# Fitting a nanobody to a strand and a helix

A glutamate projects from a helix of the target, an anti-sigma factor antagonist from Actinomycetota, and meets an arginine of a 126-residue nanobody. That helix and a neighbouring strand make up the site. All structures here are computed, and every binding outcome is judged from them rather than measured.

Target: MAAHSLSLEVDRREDGAPCLIVGGEIDLSTAPALEEAAGALLDERPNTLVLDFAGVPFCDSSGIGVLVRLYNRATVIGCRLVVRRPTVNVRGVLDMTSLTRVLRIDGDQPDASPTT

Starting nanobody: QVQLVESGGGLVQAGGSLRLSCAASGRISSDISMGWFRQAQGKEREFVATIRFPGGVKYYTNSVKGRFTISRDDATNTVYLQMNSLKPEDTAIYYCAASQDPKVRGLEEPEDVEYWGQGTQVTVSS

Structure prediction before any mutation:
């Protein structure tokens, strides 16, 4: 049995926009930590919140649920929720659940013509 | 009800390293957030690095990113600040800071701090 935890770090840009840098797998055991950290940043009422997923190799339905709830909270306050640099696997989950229709994805834009 | 005991300060040449530690004791929850502020002579106390609980979310002021690393030993409620590539501008009194208030977001402002340590001097000579 492996212990699961997220690495979570806040990077604040010169304009004040928060970026939450996430490392590790997002699943039932870790998703609450992501929601807590991102929620605290949304309480600051930023214009944009960036979730940097470069270090996230896996995201399941618990993580998708968190992203949906964060998107809804961000929308209420006029905040744009951005997922930056998702891995191929995570991008695939976002596509399959149609979250790419509502979330801004930066740094790993999908091609229109996948080979498989 | 919470006591913070700092150690590890001292005099070091520019480019050197120091490791600060702070142990919390008393009526401590496992979710106590801890970190470091500093105060240079003639300046206001400023945030350096904190680790927020629950979640272990790390926050760093921009001037120390890539040089300082905060970590925590959960078993002993001890927080560490590894300070590498030290500059004369890092010279200050470093204060351990803590909060158990669940409404504290990042422990990035002095107003967020519930408990202060006595401070430890860090001096970086050129």
């Amino acid at each position: 049995m492996a212990a699961h935890s997220l690495s979570l770090e806040v990077d604040r840009r010169e304009d004040g926009a928060p970026c939450l840098i996430v490392g590790g797998e997002i699943d039932l055991s870790t998703a609450p930590a992501l929601e807590e950290a991102a929620g605290a940043l949304l309480d600051e009422r930023p214009n944009t919140l960036v979730l940097d997923f470069a270090g996230v190799p896996f995201c399941d339905s618990s993580g998708i649920g968190v992203l949906v709830r964060l998107y809804n909270r961000a929308t209420v306050i006029g905040c744009r929720l951005v997922v930056r640099r998702p891995t191929v696997n995570v991008r695939g989950v976002l596509d399959m659940t149609s979250l790419t229709r509502v979330l801004r994805i930066d740094g790993d834009q999908p091609d229109a013509s996948p080979t498989t | 009800q919470v006591q913070l005991v700092e150690s590890g300060g001292g005099l070091v040449q520019a480019g050197g390293s120091l490791r600060l530690s702070c142990a919390a004791s008393g009526r401590i929850s496992s979710d106590i957030s801890m970190g470091w502020f500093r105060q240079a002579q003639g300046k206001e106390r400023e945030f350096v690095a904190t680790i927020r609980f629950p979640g272990g979310v790390k926050y760093y002021t921009n001037s120390v990113k890539g040089r300082f690393t905060i970590s925590r030993d959960d078993a002993t409620n001890t927080v560490y600040l590894q300070m590498n590539s030290l500059k004369p501008e890092d010279t200050a009194i470093y204060y351990c800071a803590a909060s158990q208030d669940p409404k504290v977001r990042g422990l990035e402002e002095p107003e967020d701090v519930e408990y202060w340590g006595q401070g430890t001097q860090v001096t970086v000579s050129s």

Numbering runs sequentially along each chain, not by an antibody scheme. The binder's CDR2 lies along the strand and reaches the helix, where its R52 pairs with target E36. CDR3 touches target A40 and R12. Each candidate is made from the best design so far, the incumbent, and compared with it.

## The CDR2 glycines and CDR3

How does the G55V candidate stack up against the starting design?

Result: Ahead of it in predicted binding. Binder G55, in CDR2, only grazes target L8, whereas valine rests against A33 on the helix, probably burying a little more nonpolar surface. G55V is carried forward.

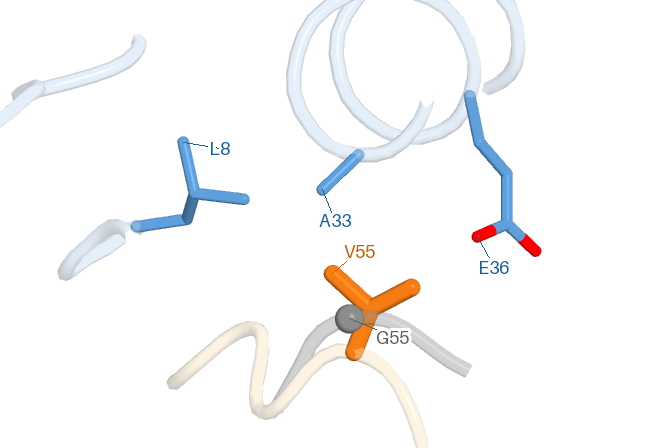
G55V, with the old residue in gray, the new in orange, and target L8, A33 and E36 in blue. Here and below, any dashes link polar atoms that lie close in one sampled model; the discussion ignores those that don't recur across predictions.

Does S99D with E109K weaken or strengthen association with the target?

Result: Neither, as modelled. These CDR3 positions make no steady target contact before or after, which may be why the charge changes matter little. Binder E108 gains packing against target R12, but the incumbent stays.

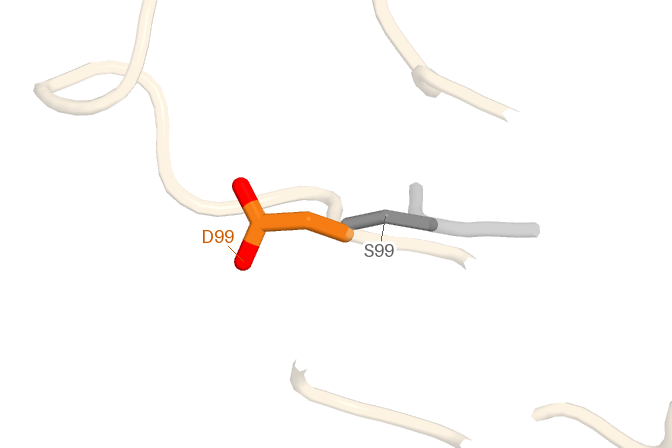
S99D, with no target residue near enough to draw.

## Where the loops meet strand and helix

How is the favourability of binding affected by Y59F with R105P?

Result: It is predicted to go down. In CDR2, phenylalanine keeps the tyrosine's contact with target V10. In the incumbent's CDR3, R105 lies against target A40 and forms a salt bridge with D43; proline does neither and merely brushes E44. Binder R52 also loses its bridge to target E36. The lost charge pairs are a likely cause.

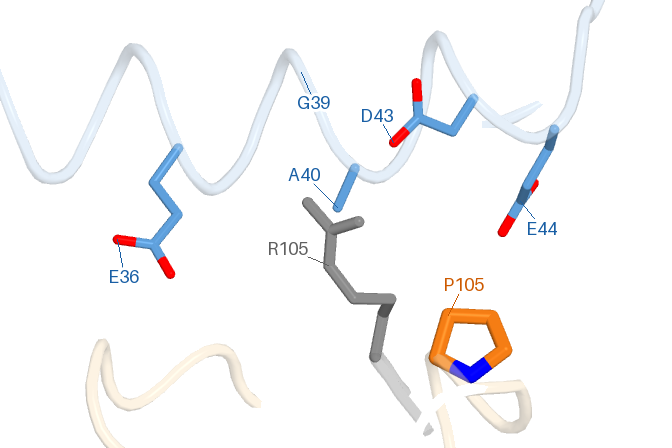
R105P beside target E36, G39, A40, D43 and E44.

Would Y59R with R105F be preferred over the incumbent?

Result: No, the incumbent is expected to bind far better. Contacts with target V10 and A40 survive, but binder R59 puts positive charge near target R12, and F105 cannot pair with target D43. The bridges from binder R52 and E108 disappear too, suggesting that packing cannot make up for mismatched charges.

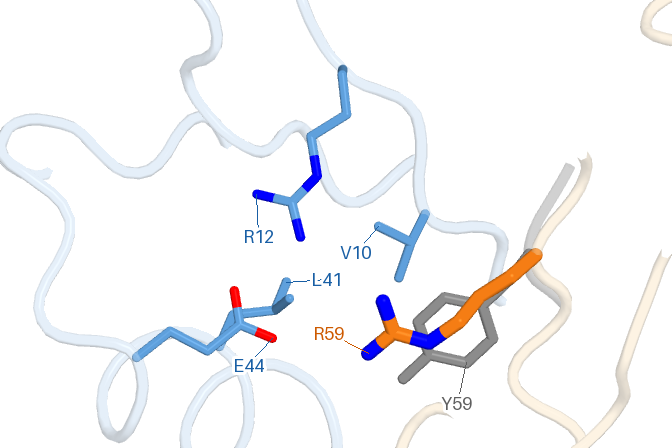
Y59R beside target V10, R12, L41 and E44.

Does R52H with V57Y compromise binding?

Result: Yes, severely, in the prediction. In the incumbent, R52 reaches target E36 while V57 fits between target L8 and A37. Histidine may be too short and tyrosine too bulky, but the candidate cannot be placed reliably, so its contacts are unknown.

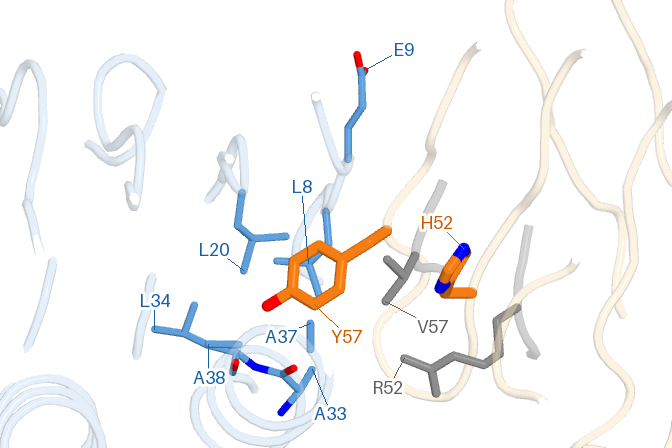
R52H and V57Y, overlaid on the incumbent's pose, with target L8, E9, L20, A33, L34, A37 and A38.

How does G56S with R105Q compare with the incumbent?

Result: Behind it in predicted binding. Binder position 56 skims target L8 either way. Q105 retains contact with target A40 but has no charge to pair with D43, the likeliest explanation for the decline.

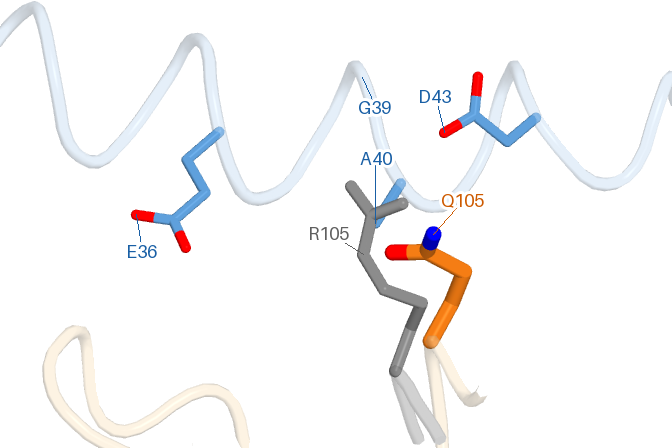
R105Q beside target E36, G39, A40 and D43.

## Along the strand edge

Does K58L weaken or strengthen the association?

Result: Neither, by computation. Lysine and leucine both lie against target E9 and make backbone hydrogen bonds to the backbone of L8 and V10. Such pairing needs no particular side chain, which plausibly explains the tolerance. The replacement is not kept.

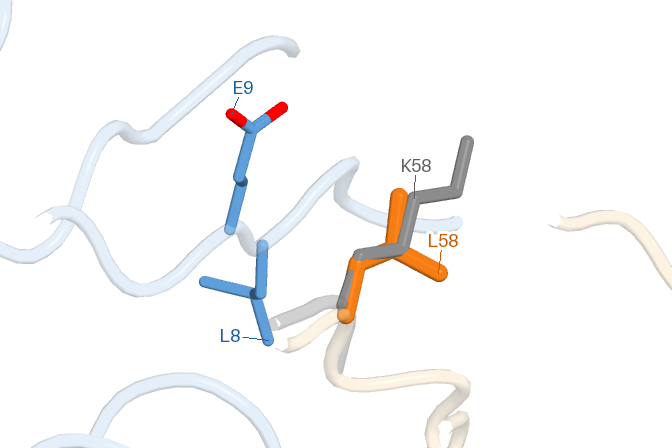
K58L beside target L8 and E9.

What happens to the favourability of binding with V57D and R105T?

Result: The predicted favourability falls sharply, and no dependable pose emerges. Aspartate would bring charge to the nonpolar spot between target L8 and A37, while threonine could not reproduce the arginine's bridge to target D43. Either could contribute.

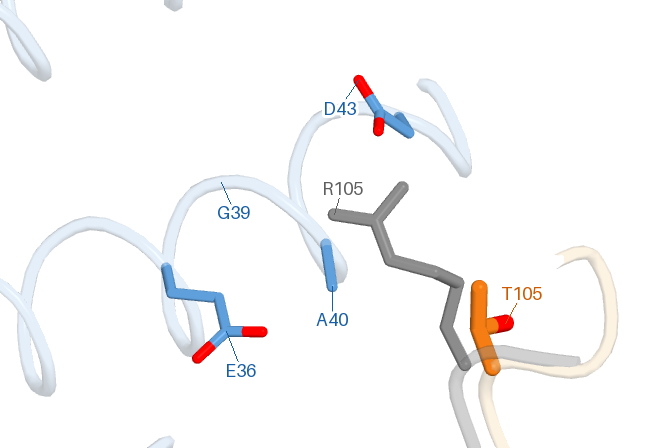
R105T, overlaid on the incumbent's pose, with target E36, G39, A40 and D43.

Would V57I with Y59L be preferred for engaging the target?

Result: No, the incumbent's modelled binding is far better. Its V57 touches target L8 and A37, and its Y59 covers V10. Both replacements are hydrophobic, yet the candidate's placement is uncertain. Shape may matter here, though there are no reliable new contacts to show how.

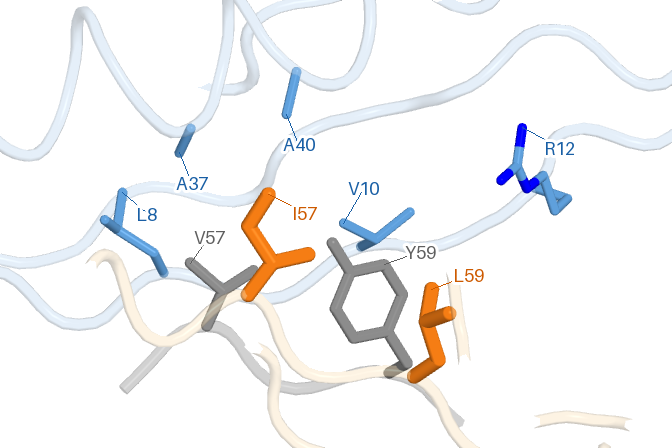
V57I and Y59L with target L8, V10, R12, A37 and A40.

## The helix face

Is binding compromised by R52Y with R105P?

Result: Yes, predicted binding suffers greatly. The candidate removes the arginines that pair with target E36 and D43, and it docks in no convincing way. Losing both positive charges probably suits this acidic helix poorly.

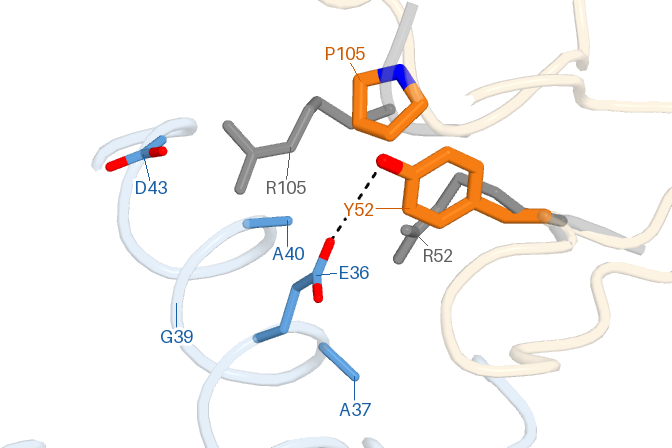
R52Y and R105P with target E36, A37, G39, A40 and D43.

Where does R52E with V55I stand against the incumbent?

Result: Far behind it in computed binding. Binder I55 keeps the valine's contact with target A33 and adds E36, but E52 gives up the salt bridge and finds no steady partner. The extra packing apparently cannot offset the charge reversal.

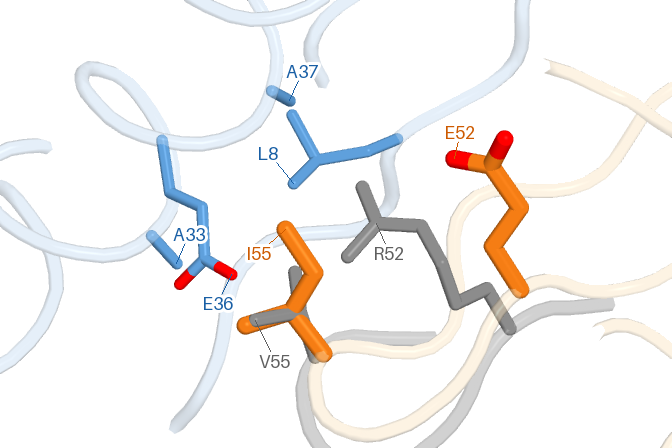
R52E and V55I beside target L8, A33, E36 and A37.

Does V55Y with Q100L weaken or strengthen the association?

Result: It strengthens the predicted association. Where valine meets only target A33, tyrosine spreads across P32, A33 and E36. Binder R105 also gains a bridge to target E36. Position 100 in CDR3 has no steady contact in either form, so the broad ring is the likelier contributor, although it is not tested alone. Both replacements enter the incumbent.

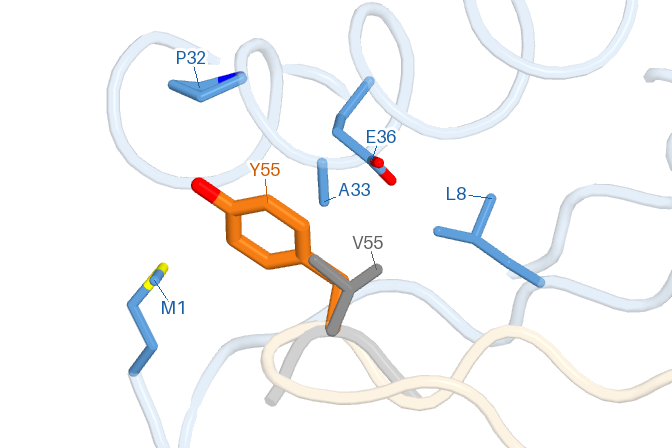
V55Y beside target M1, L8, P32, A33 and E36.

How does R52E with V57I affect the favourability of binding?

Result: It goes down steeply in the model. Isoleucine preserves the valine's contacts with target L8 and A37. Binder E52, however, sets a negative charge near target E36, presumably turning attraction into repulsion, and binder R105 loses its bridge to target D43.

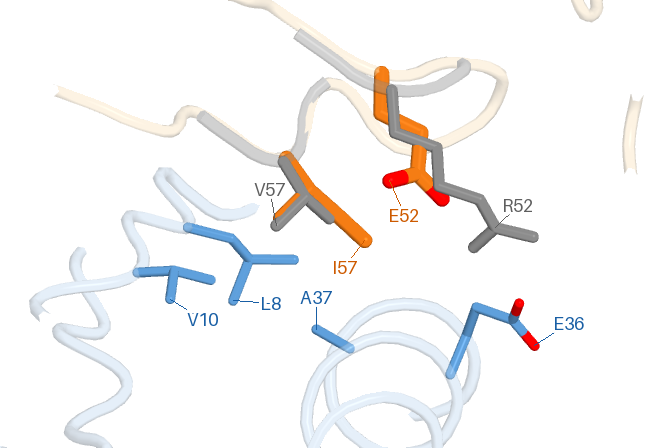
R52E and V57I beside target L8, V10, E36 and A37.

## Across the site and back to the strand

Would G56S with E108Y be chosen over the incumbent?

Result: No, the incumbent is predicted to bind far better. Its E108 packs against target R12 and pairs with its charge, a bridge tyrosine cannot make. Serine might also disturb the loop near target L8. Without a trustworthy pose, the cause stays open.

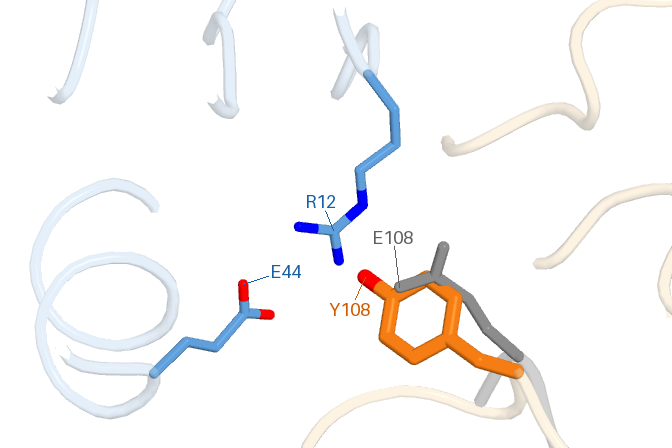
E108Y, overlaid on the incumbent's pose, with target R12 and E44.

Does R52S with Y55G compromise binding?

Result: Yes, modelled binding is much weaker. Binder S52 loses the bridge to target E36, and G55 trades the ring's coverage of the helix for a glancing touch on target L8. Together they appear to loosen CDR2's hold on the helix.

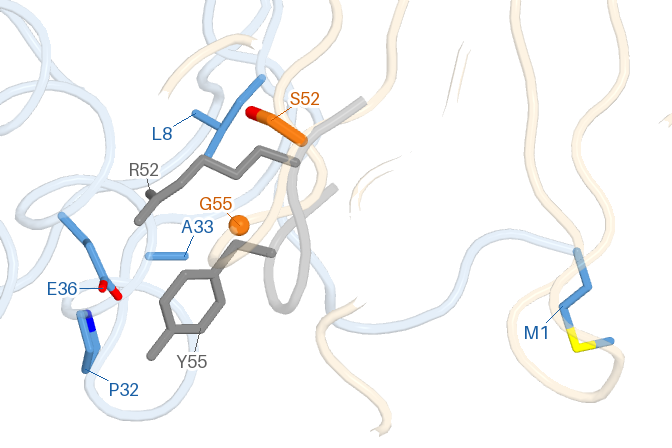
R52S and Y55G with target M1, L8, P32, A33 and E36.

How does Y55D with V57Q stack up against the incumbent?

Result: Far behind it in expected binding, with no well-defined pose. Aspartate would put negative charge where the ring meets target E36, and glutamine would put a polar group where valine meets target L8 and A37. Both are plausible liabilities.

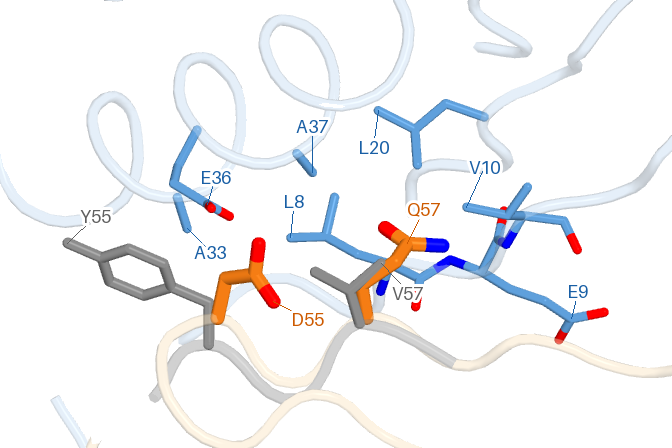
Y55D and V57Q, overlaid on the incumbent's pose, with target L8, E9, V10, L20, A33, E36 and A37.

Does K58L with Y59F weaken or strengthen the association?

Result: It strengthens it, as predicted from the modelled complex. Binder L58 keeps the backbone bonds to target L8 and V10 and the packing against E9, while F59 still covers V10. These unchanged contacts do not explain the gain. A less polar surface may help, but K58L alone makes no clear difference in an earlier incumbent, and Y59F is never tested alone. Both are kept.

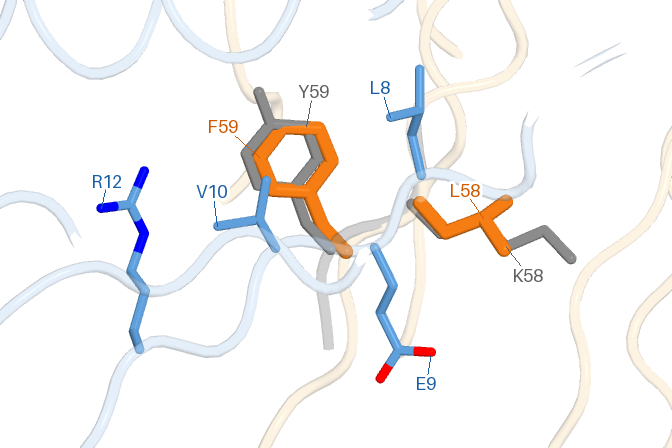
K58L and Y59F beside target L8, E9, V10 and R12.

## The whole interface

The best design carries G55Y, K58L, Y59F and Q100L relative to the start. Its predicted binding is far better than the starting design's, and its interface is modelled with confidence.

Final nanobody: QVQLVESGGGLVQAGGSLRLSCAASGRISSDISMGWFRQAQGKEREFVATIRFPYGVLFYTNSVKGRFTISRDDATNTVYLQMNSLKPEDTAIYYCAASLDPKVRGLEEPEDVEYWGQGTQVTVSS

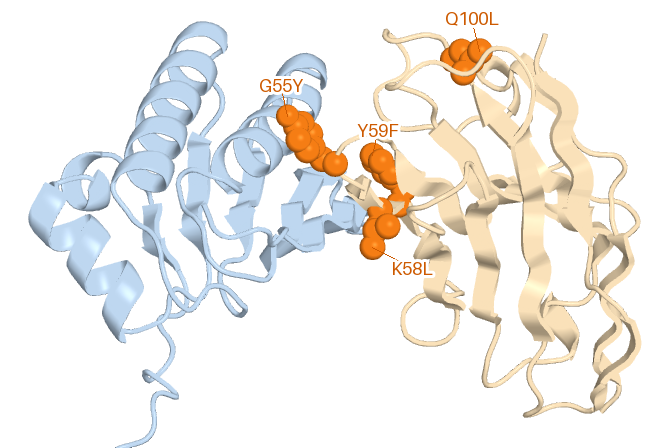
The final complex, with the target pale blue, the binder pale orange, and side chains that differ from the start as orange spheres.

On the target's helix, the predictions favor positive charge and broad packing: binder R52 facing E36, R105 reaching E36 and D43 over A40, and a large side chain such as Y55 covering P32, A33 and E36. Between helix and strand, they favor a compact hydrophobic valine at binder position 57.

Along the strand, they favor backbone pairing through binder position 58, which accepts lysine or leucine, and an aromatic ring at 59 over target V10, with L58 and F59 the best pair tried. Binder E108 complements target R12. Framework Y60 and K65 meet target E9 and D11, though their importance is untested.

The predictions argue against removing either arginine or E108, placing acids near target E36 or positive charge near target R12, and making binder position 57 larger or polar. Each of these warnings comes from paired replacements, so the share of any one position remains an inference.